# Editing an antibody against the Trp operon repressor

The target is the Trp operon repressor from Gammaproteobacteria: MNTSSHFDQLITHLFSCQSEETLSVALQELLTPSEVTEISKRLQIFRLLEDGVPQREIAKQLGVGIATVTRGSRALKAKEGNE

The starting antibody Fv, numbered sequentially along each chain: VH: QVQLVQSGAEVKKPGSSVKVSCKASGGNFSRLILGWVRQAPGQGLEWVGSVFALTGEANYARKFQGRVTITADKSSNIAYMELTSLRFEDTAVYYCARASSTYYRRSSGRLGYYLDVWGQGTTVTVSS VL: QSALTQPPSASGSPGQSVTISCTGTYNKNGIPIVISWYQQHAGKVPKLMIFEDSKRPSGVPDRFSGSKSGNTASLTVSGLQAEDEADYYCSSGSFYTMRFVFGGGTKLTVL

Here is the predicted structure of the unmutated complex.
């Protein structure tokens, strides 16, 4: 599918970045400030979920609604592998 | 072809410190994530901490928080684990190991790290 | 952090199959964790046998298989051989935190 091909091209392009600085600039050009914030917080949500932090405490620490944490939890659970 | 070679055995007194080195070769050191795992005589494997060589970000098992420092020196391709205020129960073989994962793009499962390359181990003996 | 529980010992006769269990494959938030298995002969360095629940590294015989169902991961050793006598550990490494946990280990005896 074309969506899959465009995602592969995005990943290949980001992988070609040879420094943290270049990758940071590339991501900031590709993403809006809101999208940067969302992805950055999603990473922190994943880290705290993996550490077993209660979901309401995660919401409090990161200043996000509980629904945002729950979406992260569902995303991690939905990736349960079958290989 | 990453290889991990650790420093030699150490004998230490209680209350002192030990610093174990782990030299990496055959790969891109700055992309390495290195875990430190110990094994006391007759006991199981116990994770001590990990470091991402690029950033120096380290995480430690709660048991060792405050007594352990794990670092990576990109200029020499050497990672270090320093354990302070040594106790008799710190007597163990200390391993460094490379953490690896499958990239999401070609995997259908959850991401996780596993330790696929191990150093030879460094015996640390704490005795008076 | 998750706690991984293994039986302290397992045994089988040559040619048989033995399964070693590892329970606790969900953390406190109900997040499934990814399991790897390590073999350690007495006095030797641990060796990765299974990663990502069921995958074998190159060079590991296919008589070693891993699976995960519900809260339990399993390592099955089929066609048991004398050289399979070793300690076996299940483990998980958190991708987003680089934190690891090991089960207590299972001593496999070949009778």
């Amino acid at each position: 599918m074309n969506t899959s091909s465009h995602f592969d091209q995005l990943i290949t392009h980001l992988f070609s970045c040879q420094s943290e600085e270049t990758l940071s600039v590339a991501l900031q050009e590709l993403l809006t400030p809101s999208e940067v914030t969302e992805i950055s917080k999603r990473l922190q949500i994943f880290r705290l979920l993996e550490d077993g932090v209660p979901q309401r405490e995660i919401a409090k620490q990161l200043g996000v609604g509980i629904a945002t944490v729950t979406r992260g939890s569902r995303a991690l659970k939905a990736k349960e592998g079958n290989e | 072809q990453v290889q991990l070679v650790q420093s030699g055995a150490e004998v230490k007194k209680p209350g002192s410190s030990v610093k174990v080195s782990c030299k990496a070769s055959g790969g891109n050191f700055s992309r390495l994530i290195l875990g430190w795992v110990r094994q006391a005589p007759g006991q199981g494997l116990e994770w001590v901490g990990s470091v991402f060589a690029l950033t120096g970000e380290a995480n430690y098992a709660r048991k060792f928080q405050g007594r352990v420092t794990i670092t990576a020196d990109k200029s020499s391709n050497i990672a270090y684990m320093e354990l302070t205020s040594l106790r008799f129960e710190d007597t163990a073989v200390y391993y460094c190991a490379r953490a690896s994962s499958t990239y999401y793009r070609r995997s259908s499962g959850r991401l996780g790290y596993y330790l696929d390359v191990w150093g030879q181990g460094t015996t640390v003996t704490v005795s008076s | 952090q998750s706690a991984l529980t293994q039986p302290p010992s397992a045994s089988g006769s040559p040619g048989q199959s033995v399964t070693i269990s590892c329970t606790g494959t969900y953390n406190k938030n109900g997040i499934p964790i990814v399991i790897s298995w390590y073999q350690q002969h007495a006095g030797k360095v641990p060796k990765l046998m299974i990663f990502e629940d069921s995958k074998r590294p190159s060079g590991v015989p296919d008589r070693f298989s891993g699976s995960k169902s519900g809260n339990t991961a399993s390592l099955t050793v089929s066609g048991l051989q004398a050289e399979d006598e070793a300690d076996y550990y299940c483990s998980s490494g958190s991708f987003y935190t680089m934190r690891f946990v090991f089960g207590g280990g299972t001593k496999l005896t070949v009778l």

All structures and binding effects here come from computation, not experiment.

## VL N29R/Y96W

Does VL N29R/Y96W hurt binding? Yes, the predicted loss is large. In the baseline, the best design so far, VL Asn29 in CDR-L1 hydrogen-bonds to the backbone of target Leu49 and Val53. VL Tyr96 in CDR-L3 rests against target Leu43, Phe46, Arg47 and Glu50. The candidate has no reliable bound structure. Either larger side chain may crowd its site, but their effects cannot be separated.

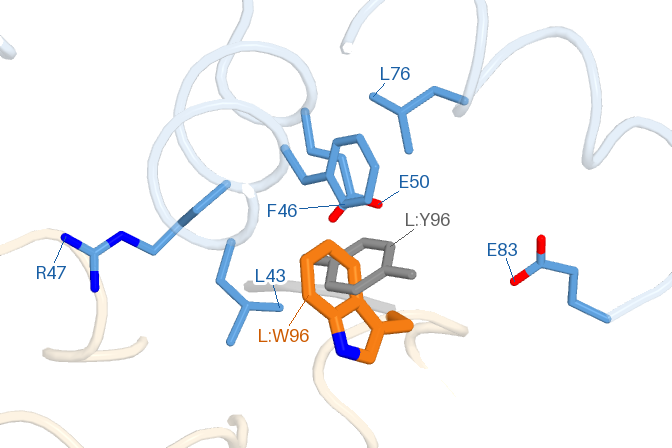
VL Y96W is shown with target Leu43, Phe46, Arg47 and Glu50, the old side chain in gray, the new in orange and the target in blue. The close-ups each come from a single predicted structure, whose polar contacts are dashed; the text follows the consensus of the predictions, so the two can differ.

## VH I33V/G112S

Is VH I33V/G112S likely to make the antibody stickier? No, predicted binding is about the same. One edit trims a methyl group in CDR-H1, and the other adds a small polar side chain in CDR-H3. Neither position holds a lasting target contact before or after.

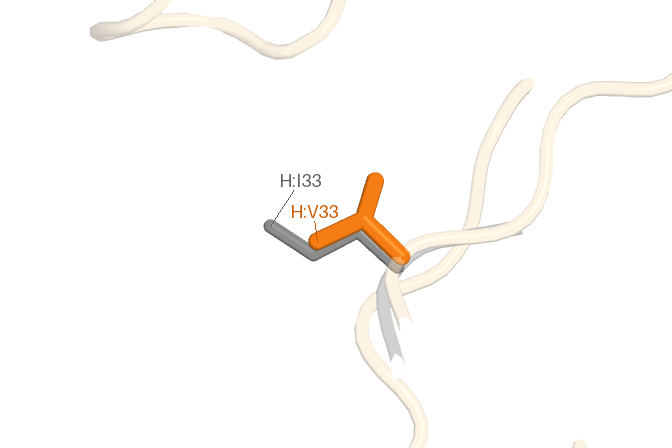
VH I33V is shown, with no target residue close enough to draw.

## VH R105M and VL R99Y

Where does VH R105M with VL R99Y fall: stronger, weaker or unchanged? It is predicted to be far weaker. VH Arg105 in CDR-H3 has no stable contact in this baseline, while VL Arg99 in CDR-L3 forms a salt bridge with target Asp51. Both positive charges go, and the candidate cannot be placed confidently. The lost bridge is a plausible cause, though neither edit is tested alone.

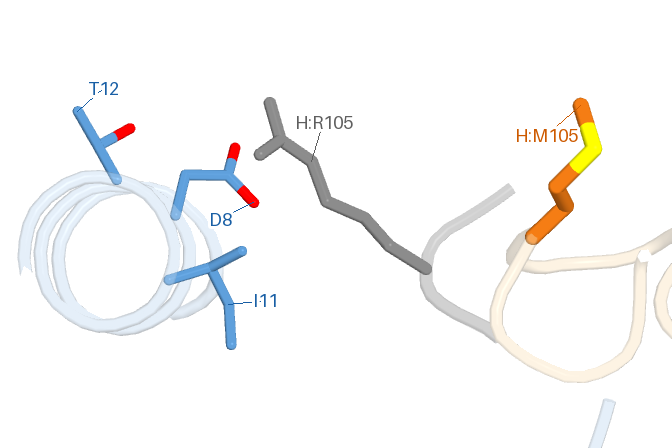
VH R105M is shown with target Asp8, Ile11 and Thr12.

## VL F95Y

Is VL F95Y worse at binding than the baseline? Yes, it is predicted to be worse. VL Phe95 in CDR-L3 only grazes target Glu50, and tyrosine adds just a hydroxyl, yet the modelled complex becomes uncertain. So light a contact does not explain the loss.

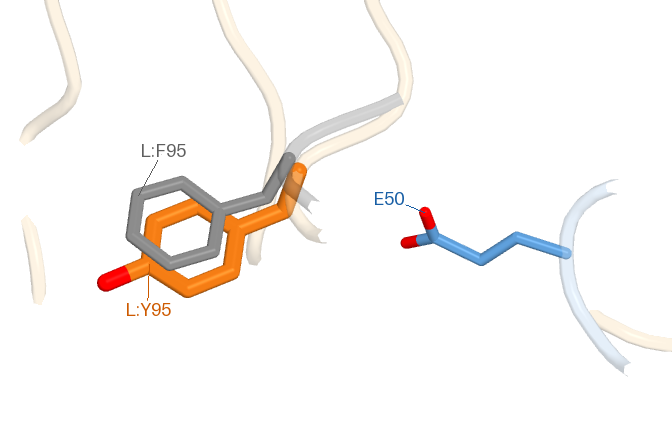
VL F95Y is shown with target Glu50.

## VL I31L

Does VL I31L hurt binding? No, predicted binding is essentially unchanged. VL Ile31 in CDR-L1 lies against target Leu76 and Lys77. Leucine keeps both contacts and reaches target Leu49, while the backbone of VL Thr97 gains a hydrogen bond to target Glu50. This greasy patch seems to accept either branching pattern, and the baseline keeps isoleucine.

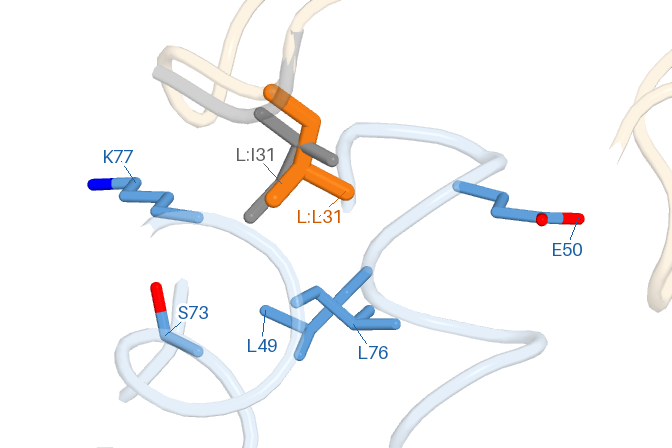
VL I31L is shown with target Leu49, Leu76 and Lys77.

## VL G30W

Is VL G30W likely to make the antibody stickier? No, binding is likely unchanged. VL Gly30 in CDR-L1 just brushes target Lys77, and tryptophan does no more. The large ring apparently has room but finds little surface to cover.

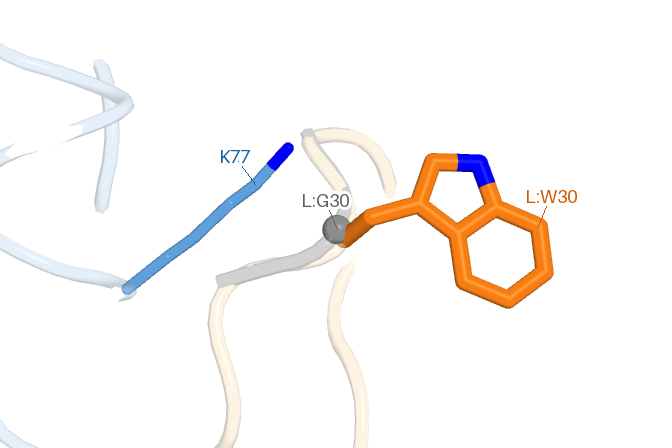
VL G30W is shown with target Lys77.

## VH Y104W

Does VH Y104W count as stronger, weaker or no change? The prediction is no change. Neither aromatic ring at this CDR-H3 position engages the target consistently, so the extra size seems to offer nothing.

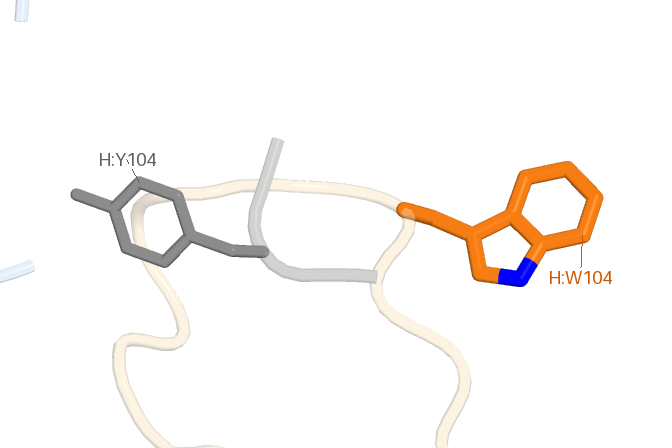
VH Y104W is shown with the old binder laid onto the new pose and no target residue near enough to draw.

## VH R110Y and VL S94A

Is VH R110Y with VL S94A worse than the baseline? No, their predicted binding is comparable. VH Arg110 in CDR-H3 forms a salt bridge with target Glu50 and leans on target Leu76 and Lys79. Tyrosine gives up the bridge, lies against target Lys79 and Glu80, and hydrogen-bonds to the latter's backbone. In CDR-L3, VL Ser94 hydrogen-bonds to target Glu50, which alanine merely touches.

New backbone hydrogen bonds also run from VL Asn29 to target Lys77, and from VL Phe95 and Thr97 to target Glu50. These gains may offset the losses. The baseline stays.

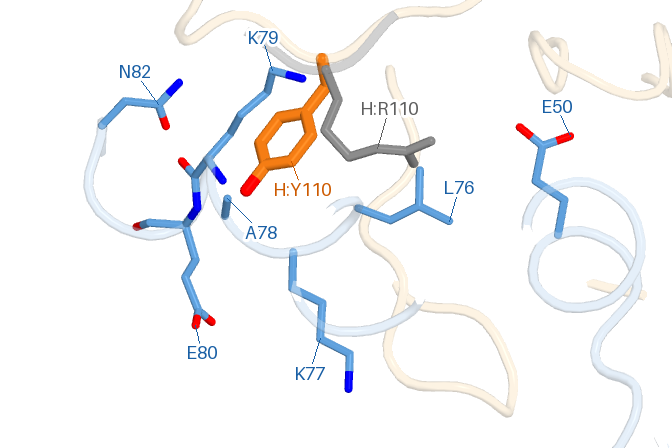
VH R110Y is shown with target Glu50, Leu76, Lys79 and Glu80.

## VH T55N

Does VH T55N hurt binding? No, it is predicted to help. Neither threonine nor asparagine at this CDR-H2 position keeps a target contact, so the gain has no direct explanation. Asparagine often suits turns and might favor a useful loop shape. This candidate becomes the baseline.

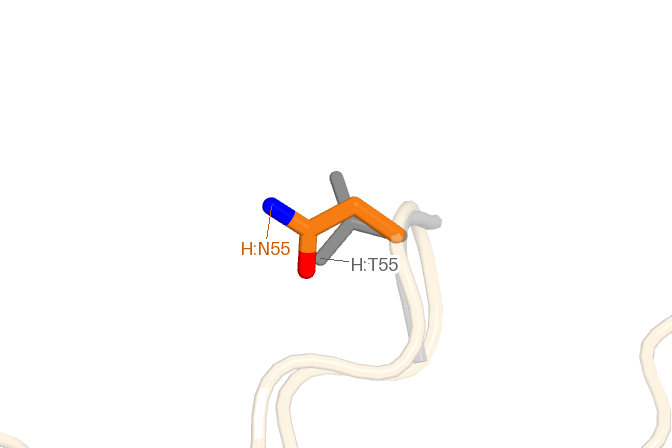
VH T55N is shown, with no target residue within drawing range.

## VH L54R

Is VH L54R likely to make the antibody stickier? No, likely less sticky. VH Leu54 in CDR-H2 has no regular target partner, whereas arginine forms a salt bridge with target Glu20. However, a bridge that the present baseline makes between VH Arg105 and target Asp8 disappears. An added charge pair evidently does not guarantee a better prediction.

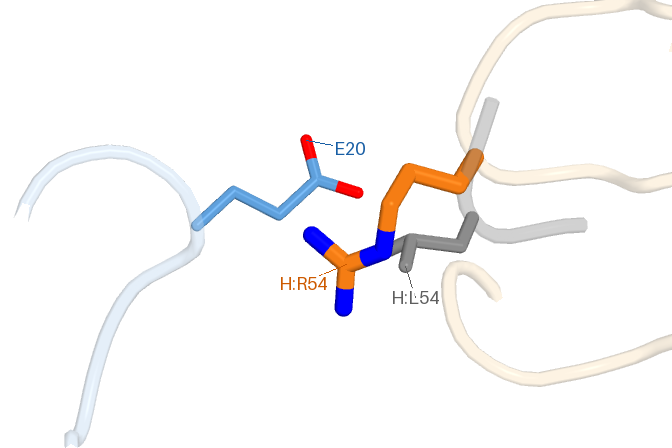
VH L54R is shown with target Glu20.

## VL N27T/I31A

Where does VL N27T/I31A belong: stronger, weaker or unchanged? It is far weaker in the prediction. VL Asn27 in CDR-L1 hydrogen-bonds to the backbone of target Leu49 and Glu50, and VL Ile31 covers target Leu76 and Lys77. No dependable complex emerges for the candidate. Threonine may be too short for those bonds and alanine too small for that patch, and either could be responsible.

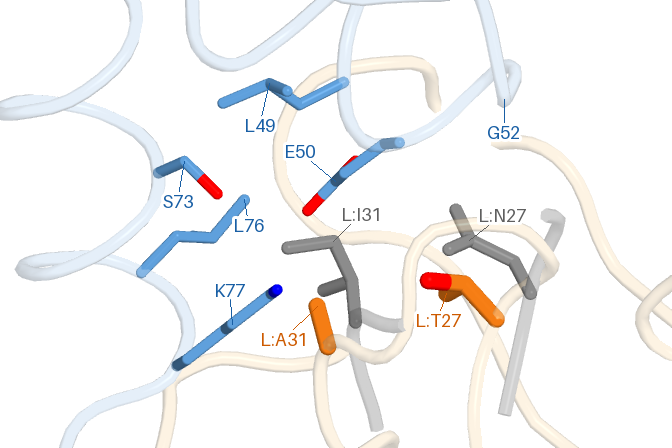
VL N27T/I31A is shown with target Leu49, Glu50, Leu76 and Lys77.

## VH G109Y/R110V

Is VH G109Y/R110V worse at binding than the baseline? Yes, predicted binding is worse. In CDR-H3, VH Gly109 skims target Lys79 and Glu80, and tyrosine settles against Glu80. Valine at VH 110 still touches target Lys79 but loses arginine's contacts with target Glu50 and Leu76. The bridge from VH Arg105 to target Asp8 also goes. The new ring apparently cannot make up for these losses.

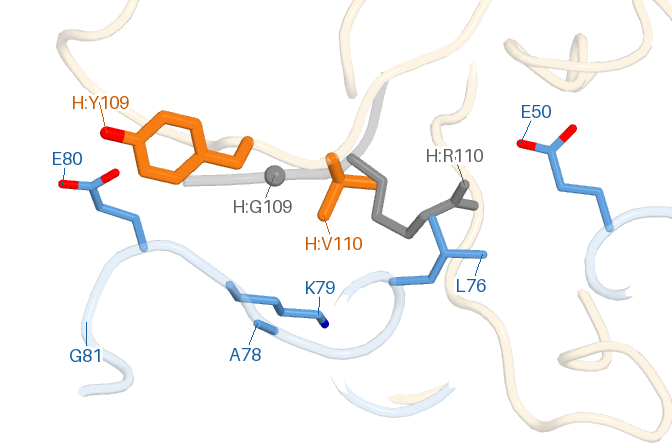
VH G109Y/R110V is shown with target Glu50, Leu76, Lys79 and Glu80.

## VH N55P and VL K55N

Does VH N55P with VL K55N hurt binding? Yes, according to the prediction. Proline replaces the recently adopted VH Asn55 and comes only lightly against target Glu20, while VL position 55 in CDR-L2 has no persistent contact with either side chain. VH Arg105 again loses target Asp8. Proline's rigid backbone may not suit CDR-H2, but the VL edit could also contribute.

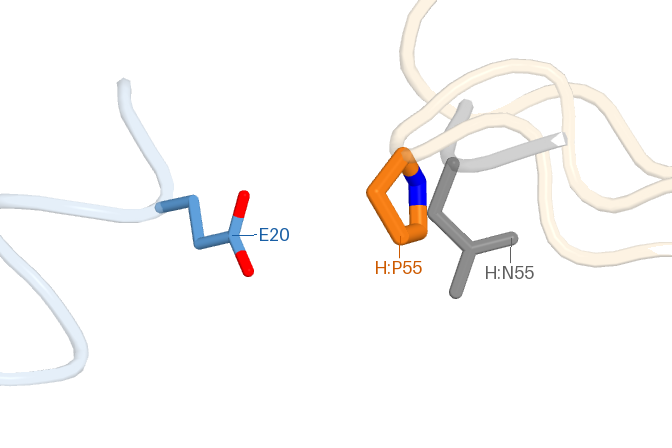
VH N55P is shown with target Glu20.

## VH R110M

Is VH R110M likely to make the antibody stickier? No, it is expected to be less sticky. Methionine is long but uncharged. It loses the salt bridge to target Glu50 and the contact with target Leu76, and only brushes target Lys79 and Glu80. Together with the valine and tyrosine candidates, this suggests that losing VH Arg110 is costly unless other interactions compensate.

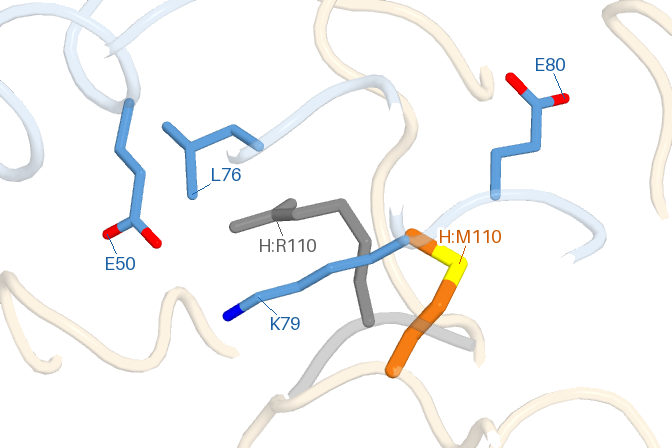
VH R110M is shown with target Glu50, Leu76, Lys79 and Glu80.

## VL Y26N/R99P

Is VL Y26N/R99P stronger, weaker or unchanged? It is predicted to be much weaker. VL Tyr26 in CDR-L1 has no sustained target contact, but VL Arg99 pairs with target Asp51. The candidate's placement is too uncertain to read contacts from. Proline removes the charge and could distort CDR-L3, though losing the tyrosine might also unsettle CDR-L1.

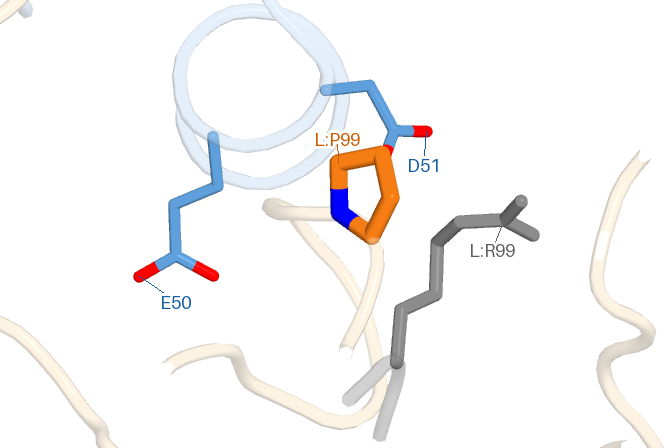
VL R99P is shown with target Glu50 and Asp51, the variant laid onto the earlier design's pose.

## VL S94G/T97N

Is VL S94G/T97N worse at binding than the baseline? No, it is predicted to be better. In this baseline, VL Ser94 only grazes target Glu50, as does glycine. VL Thr97 rests on target Arg47. Asparagine keeps that contact, adds packing and a backbone hydrogen bond with target Glu50, and hydrogen-bonds to target Asp51. Its amide is a natural partner for an acidic side chain.

VL Phe95 also gains a backbone hydrogen bond to target Glu50, and VL Tyr96 reaches target Leu76. Glycine may help the loop settle, so the credit belongs to the pair. The bridge from VH Arg105 to target Asp8 is lost here too, which suggests it is dispensable. Both edits enter the baseline.

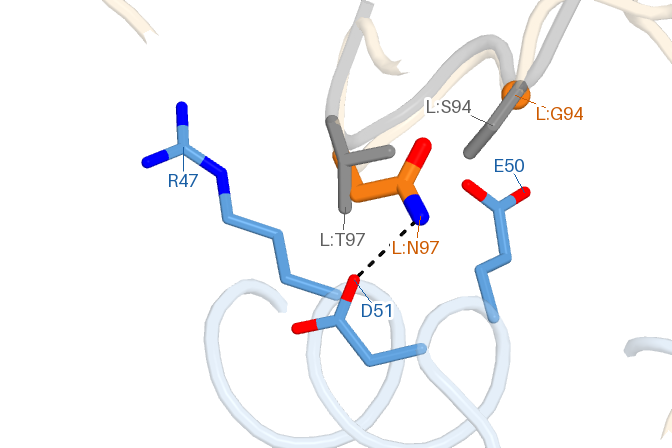
VL S94G/T97N is shown with target Arg47, Glu50 and Asp51.

## VH L115M and VL I33L

Does VH L115M with VL I33L hurt binding? No, predicted binding improves. These hydrophobic swaps in CDR-H3 and CDR-L1 make no lasting target contact before or after, so the interface does not explain the gain. Better packing beneath the loops is one possibility. Both edits are kept.

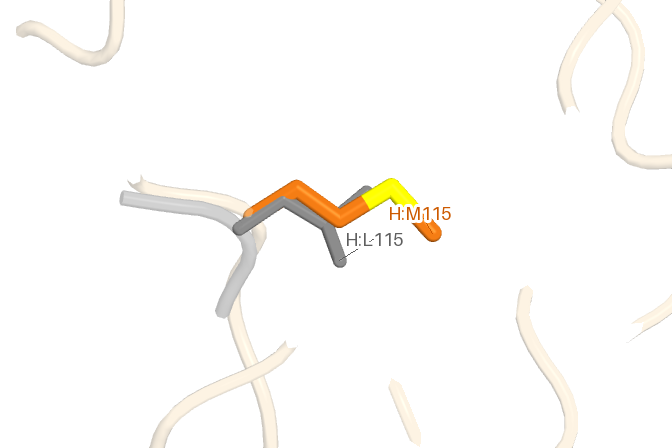
VH L115M is shown, with no target residue close enough to draw.

## What this target wants from a binder

The best design carries VH T55N/L115M and VL I33L/S94G/T97N, and is predicted to bind far better than the start, with a confidently modelled interface: VH: QVQLVQSGAEVKKPGSSVKVSCKASGGNFSRLILGWVRQAPGQGLEWVGSVFALNGEANYARKFQGRVTITADKSSNIAYMELTSLRFEDTAVYYCARASSTYYRRSSGRLGYYMDVWGQGTTVTVSS VL: QSALTQPPSASGSPGQSVTISCTGTYNKNGIPLVISWYQQHAGKVPKLMIFEDSKRPSGVPDRFSGSKSGNTASLTVSGLQAEDEADYYCSSGGFYNMRFVFGGGTKLTVL

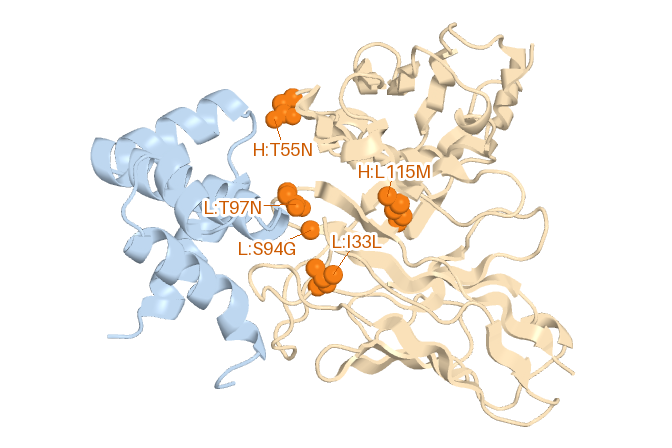
The whole final complex is shown with the target pale blue, the binder pale orange and side chains that differ from the start as orange spheres.

The predictions favor a binder centered on the target helix bearing Arg47, Glu50 and Asp51, with VL supplying most contacts. They favor tyrosine at VL 96 against target Leu43, Phe46, Arg47 and Leu76, and glycine at VL 94 paired with asparagine at VL 97. Target Glu50 takes backbone hydrogen bonds from VL 95 to 97. In CDR-L1, Asn27 and Asn29 bond to the target backbone where that helix ends. Isoleucine or leucine at VL 31 covers target Leu76 and Lys77, with VL Pro32 alongside.

On VH, the models favor complementary charges: Arg110 for target Glu50 and Glu57, never edited here, for target Arg47. VH Asn55, and VH Met115 together with VL Leu33, appear to help indirectly.

The predictions disfavor tyrosine at VL 95, arginine at VH 54 and purely hydrophobic replacements for VH Arg110. Paired edits that disturb VL Asn27, Asn29, Tyr96 or Arg99 fare worst, although individual blame is uncertain and the final model no longer shows VL Arg99 bridging to target Asp51. Larger rings at VL 30 or VH 104 bring no predicted benefit.